# Fitting a minibinder to DNA polymerase III subunit chi

The site on DNA polymerase III subunit chi, from Gammaproteobacteria, poses a problem of mixed chemistry. Aromatic and aliphatic side chains lie among charges and exposed backbone, so a binder must cover greasy patches without stranding the polar groups beside them. All structures and outcomes here come from computational prediction, and none has been measured.

Target sequence: MTRIDFYVLANNDPLARLQLVCKLAEKAIGQNQKVLIHSDSDEQLITLDQTLWDFRALSFIAHQLLPANHVFSTSDNDPVHLSTGAPAPDRTLLINLAEQVPPFFSRFERTLEVINEEPDVQSAGRLRYRFYQQRGYPLHHHKI

Starting binder, a 70-residue minibinder: MTEEELAEEALEELISEGGEVTENDVRLVYNFSKGVVRKYKRKGRTISYSSEAKENAREIVEKIKELAKQ

Co-folded model of the target and the binder:
Amino acid sequence: MTRIDFYVLANNDPLARLQLVCKLAEKAIGQNQKVLIHSDSDEQLITLDQTLWDFRALSFIAHQLLPANHVFSTSDNDPVHLSTGAPAPDRTLLINLAEQVPPFFSRFERTLEVINEEPDVQSAGRLRYRFYQQRGYPLHHHKI
Amino acid sequence: MTEEELAEEALEELISEGGEVTENDVRLVYNFSKGVVRKYKRKGRTISYSSEAKENAREIVEKIKELAKQ
């Protein structure tokens, strides 16, 4: 059963939220996790692609921005994938930025939810929290 | 310099420190070397085989150590 971790930021800055996503991805790589960062928005993933290079001086995170219907091969072996689509089979950690819980969330060892004080992010996050809670998933809550 | 060549430099640097080198350490060396080479490519450059390669290798080792403390 996937473990669910909610990371809650006490601000409404969209860039700070994406910077936390980058820090969480970096920690996951250090723990031997293969990451999918998933969003509904191609624009948000393009910003994340740039932020992954720039969020700290010693950022060395190899990553791929992939199309939603990407056909996976052995060449797709970067530790981080960015996609609006489904995961490669080897992904073990999901970072979810999408409005709804993705249908594939339960394939992962862990699902990370990253929430800030933006009204739409909070509203969608409460619904996703209730989704996990009602189904008995292990929930953990982290204030940032 | 290629991703694999930088990884070999970084692995040699890590080994030279005298500690045990785990399978996870090797995996991180290769993943971070890939990232470093791509970061240079985004700036329109390649890594030279001289002191620049050694400096990047040391930075990769420093990053691995930093993550181990988390």

The binder's second helix runs past the target's Asn32, Trp53, Phe60 and Asp78, while its third lies near the target's Glu26, Arg56 and Leu58. Each mutant is made from, and compared with, the best design so far.

## 1. E9L/Y30K

For this binder, E9L/Y30K is predicted to help binding. Neither position contacts the target steadily, before or after, so direct contacts do not explain the gain. Elsewhere, the binder's Glu62 and Lys63 pick up contacts with the target's Leu58. Both edits carry forward.

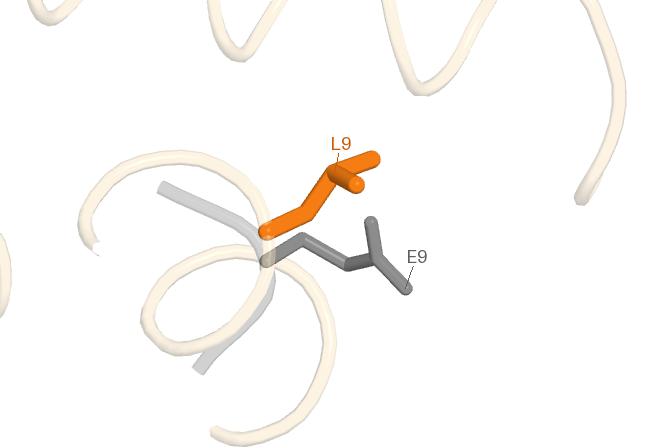
E9L, with no target residue near enough to draw; close-ups show old side chains in gray, new ones in orange and target residues in blue. Here and below, any dashes link polar atoms that lie close in one sampled model; the text follows the consensus of the predictions, so the two can differ.

## 2. G35A/S51E

Against the best design so far, G35A/S51E is predicted to bind far worse. The binder's Gly35 only grazes the target, whereas alanine presses against the target's Phe60, Ile61 and Ala62, and the new Leu58 contacts disappear. Position 51 stays out of contact, so crowding by the added methyl is a plausible cause.

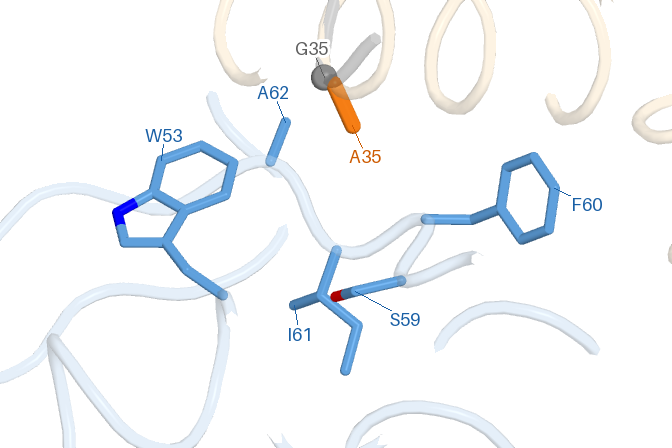
G35A beside target Trp53, Phe60, Ile61 and Ala62.

## 3. R38F/E62R

The R38F/E62R mutant shows much poorer predicted binding, and no reliable pose emerges. The binder's Arg38 had rested on the target's Trp53, hydrogen-bonded to the His63 backbone and paired with Asp78. Phenylalanine can supply neither polar interaction, though replacing the binder's Glu62, against target Leu58, may also matter.

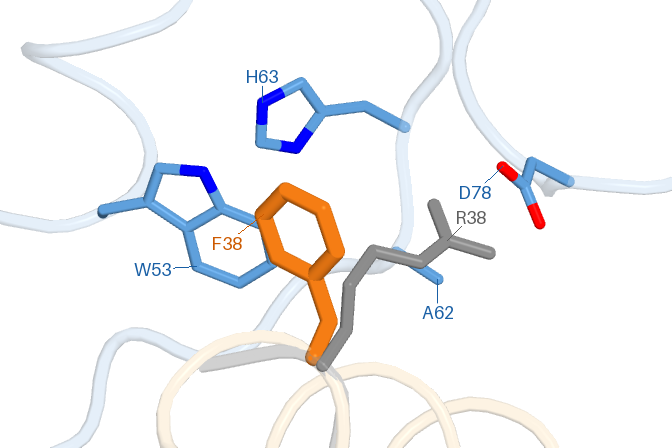
R38F laid onto the earlier pose, with target Trp53, Ala62, His63 and Asp78.

## 4. L67K/Q70W

Following L67K/Q70W, predicted binding is sharply reduced, again without a trustworthy pose. The binder's Leu67 had leaned on the target's Glu26, and Gln70 had brushed the target's Lys27. Lost nonpolar packing or the bulk of tryptophan could be responsible.

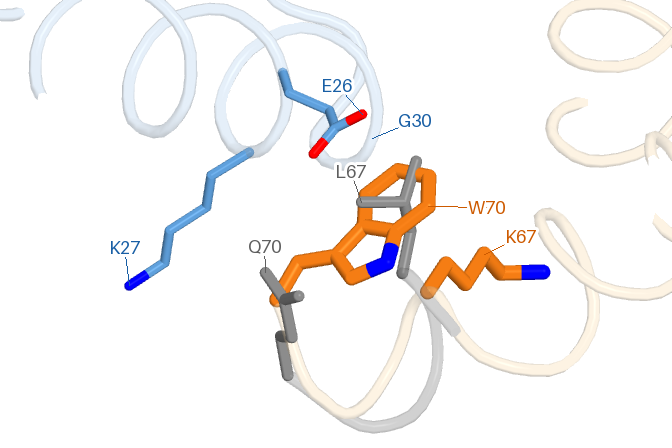
L67K/Q70W near target Glu26, Lys27 and Gly30.

## 5. R27E/E59Q

R27E/E59Q helps binding in the prediction. Binder position 27 gives up its hydrogen bond to the target's Asn32, but the binder's Asn24 now sits against that residue, and its Arg42 bonds to the target's Gln50. Gln59 keeps glutamate's contact with target Leu58, perhaps benefiting from being uncharged beside a greasy side chain. Both edits are kept.

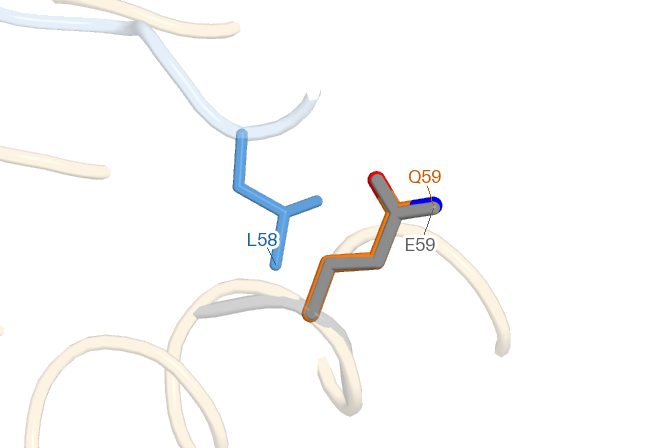
E59Q beside target Leu58.

## 6. E62S/E66R

The E62S/E66R mutant is expected to bind worse than the best design so far. Serine loses a faint contact with the target's Leu58. The binder's Glu66 had formed a salt bridge with the target's Arg56; arginine finds the target's Glu26 instead, but remains close to Arg56, where repulsion may outweigh the new pairing.

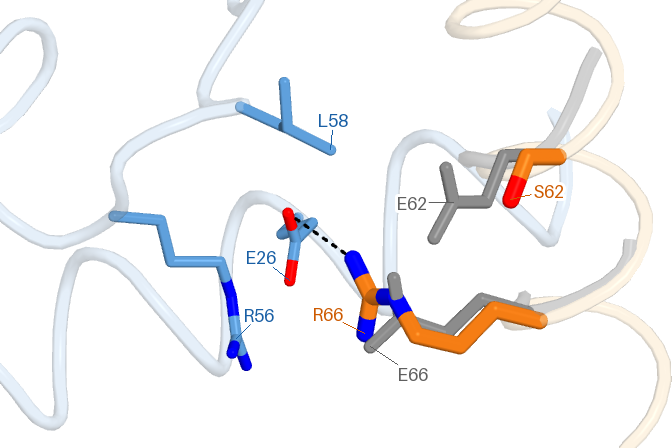
E62S/E66R with target Glu26, Arg56 and Leu58.

## 7. R38K/K63F

R38K/K63F shows far poorer modelled binding. The binder's Lys38 reproduces arginine's contacts. Phe63 still lies against the target's Glu26 and Phe60, but loses lysine's salt bridge to Glu26 and hydrogen bond to the Leu58 backbone. Unsatisfied polar groups could explain the drop, although a subtler cost at position 38 remains possible.

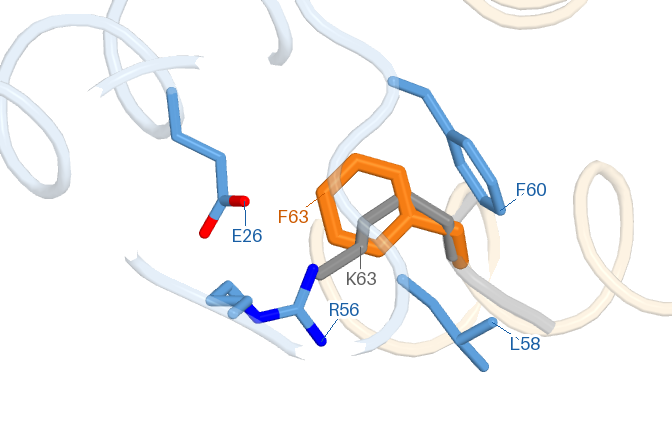
K63F with target Glu26, Arg56, Leu58 and Phe60.

## 8. F32L/Q70R

After F32L/Q70R, computed binding is reduced. The binder's Phe32 rests on the target's Phe60, which leucine scarcely reaches, and Arg70 loses the light touch on target Lys27. The binder's Ile60 also leaves the Phe60 ring, suggesting looser coverage of this patch.

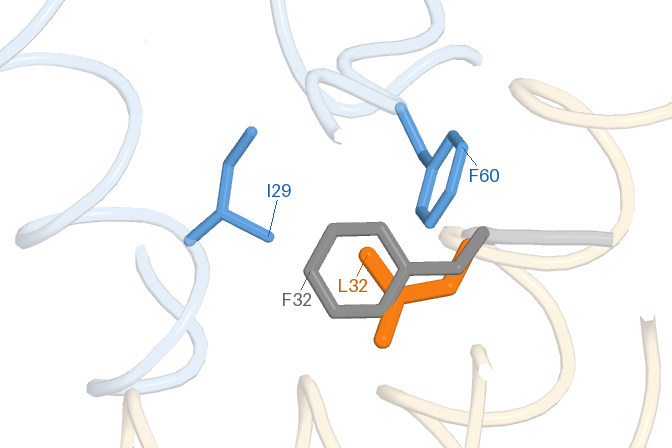
F32L near target Ile29 and Phe60.

## 9. R38V/Q59L

R38V/Q59L is predicted to hinder binding. Valine retains contact with the target's Trp53 but forfeits the His63 hydrogen bond and Asp78 salt bridge. Since the binder's Leu59 still meets target Leu58, the polar losses are the likelier explanation.

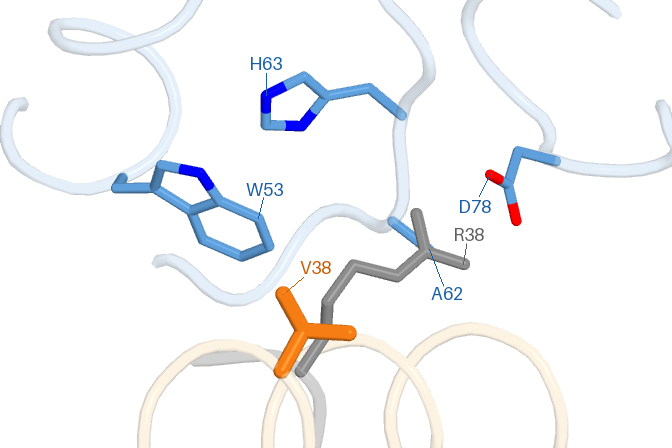
R38V with target Trp53, Ala62, His63 and Asp78.

## 10. L28M/K63Y

Compared with the best design so far, L28M/K63Y has roughly equivalent predicted binding and is not kept. The binder's Met28 holds contact with target Gly30 but loses Ile29. Tyr63 replaces lysine's polar contacts with hydrogen bonds to the target's Glu26 and Phe60 backbone. Phenylalanine lacks that hydroxyl, which suggests that this position values hydrogen bonding and can do without charge.

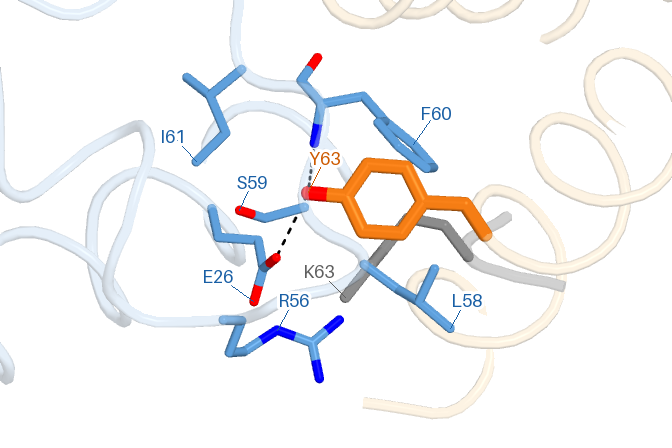
K63Y with target Glu26, Arg56, Leu58, Ser59 and Phe60.

## 11. Q59F/Q70K

The Q59F/Q70K mutant shows poorer predicted binding. The binder's Phe59 extends from the target's Leu58 onto Phe60, while Lys70 only skims target Lys27. Meanwhile, the binder's Phe32 leaves Phe60 and its Arg38 loses the His63 bond, so the new ring may displace useful contacts.

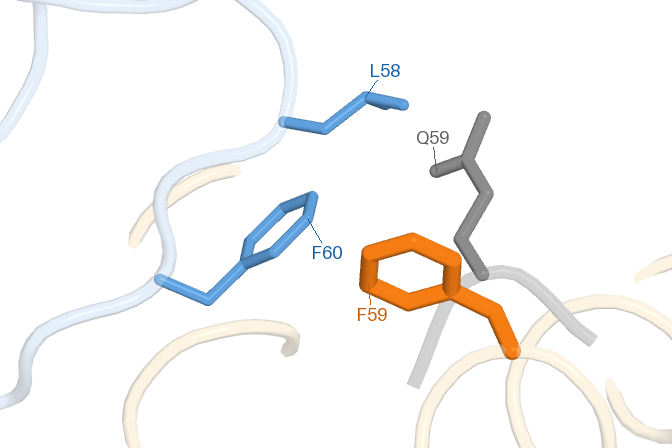
Q59F against target Leu58 and Phe60.

## 12. N24D/R38E

With N24D/R38E, modelled binding falls steeply. Binder position 24 trades a hydrogen bond to the target's Gly30 backbone for one to Asn32. Glu38 keeps the contacts with target Trp53 and His63 but puts a negative charge beside Asp78, probably turning attraction into repulsion.

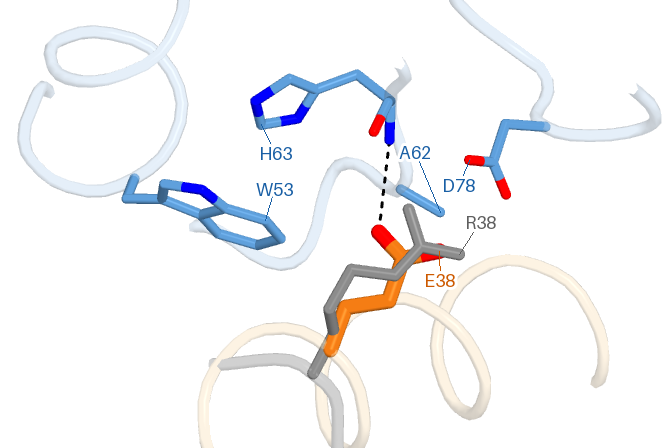
R38E with target Trp53, Ala62, His63 and Asp78.

## 13. R42V/Q70G

R42V/Q70G is expected to hinder binding severely. The binder's Arg42 lies on the target's Trp53 and bonds to Gln50; valine hardly reaches the ring and cannot make the bond. Position 70 still grazes target Lys27, making short reach at 42 the likelier cause.

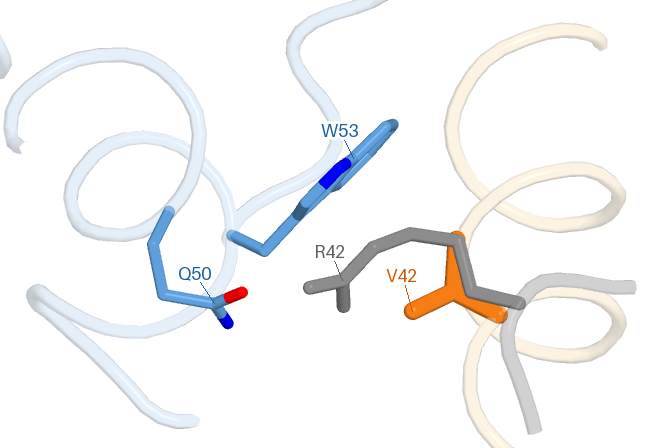
R42V near target Gln50 and Trp53.

## 14. F32I/R42Y

F32I/R42Y is predicted to bind better than the best design so far. The binder's Ile32 preserves contact with target Phe60. Tyr42 gives up the bond to target Gln50, but lies against Trp53 and Asp54 and hydrogen-bonds to the latter, a natural fit for a ring with a polar tip. The binder's Lys39 also gains bonds to the target's Arg56 and Ala57 backbone. Both edits carry forward, with their shares of the gain unresolved.

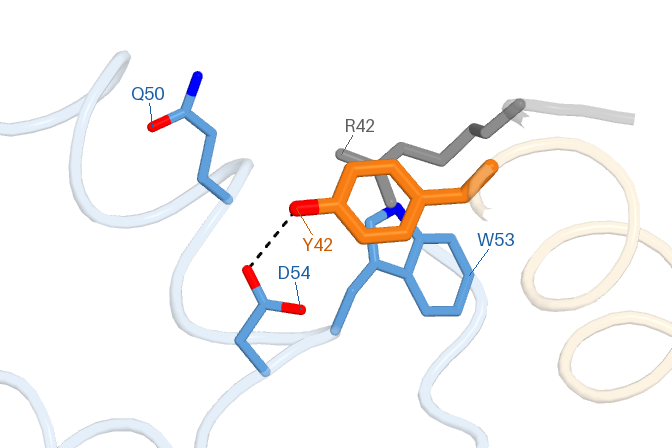
R42Y with target Gln50, Trp53 and Asp54.

## 15. G35W/L67R

G35W/L67R shows much poorer computed binding, with no dependable pose. Tryptophan probably cannot fit where the binder's Gly35 faces the target's Trp53, Phe60 and Ala62. Arginine also replaces the leucine resting on target Glu26 and Gly30, so either edit could be responsible.

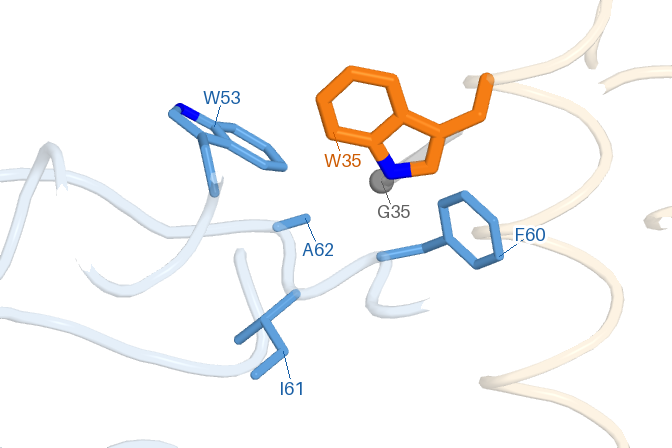
G35W laid onto the earlier pose, with target Trp53, Phe60, Ile61 and Ala62.

## 16. E27V/K39R

Following E27V/K39R, predicted binding is greatly reduced. The binder's Val27 touches target Asn32 but loses glutamate's salt bridge to the target's Lys34. Arg39 keeps lysine's bonds to the target backbone at Trp53, Arg56, Ala57 and Ser59, and adds one to the Ser59 side chain. The lost bridge or arginine's bulk may matter, but the contacts do not clearly explain so large a drop.

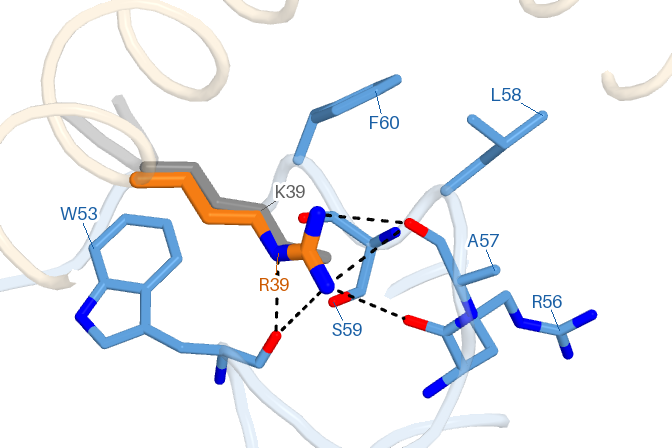
K39R with target Trp53 and the loop from Arg56 to Phe60.

## What this target wants from a binder

The best design overall is mutant 14, which carries E9L/Y30K/R27E/E59Q/F32I/R42Y and is predicted to bind far better than the start.

Final sequence: MTEEELAELALEELISEGGEVTENDVELVKNISKGVVRKYKYKGRTISYSSEAKENARQIVEKIKELAKQ

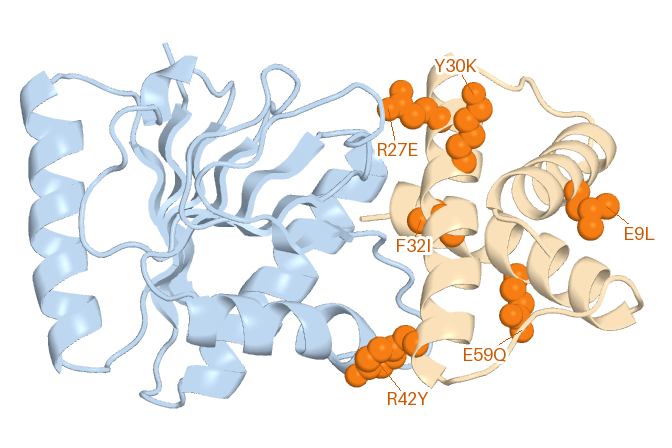
The final complex, with the target pale blue, the binder pale orange and side chains changed from the start as orange spheres.

Because the edits came in pairs, preferences at single positions remain inferences. The predictions favor a second helix that covers the target's Phe60 with Ile32 and Val36, and its Trp53 with long or aromatic side chains that also make polar contacts. These are the binder's Arg38, paired with target Asp78; Lys39, bonded to the target backbone; and Tyr42, bonded to target Asp54. Glycine at binder position 35 appears to leave room for this close approach.

At the edges, the favored design pairs its Glu27 with the target's Lys34, and its own Lys34 with the target's Asp78. On the third helix, the predictions favor a hydrogen-bond donor at 63 facing target Glu26, and retaining Glu66 and Leu67. They argue against added bulk at binder position 35, nonpolar or acidic residues at 38, a short side chain at 42, and positive charge at 66 or 67.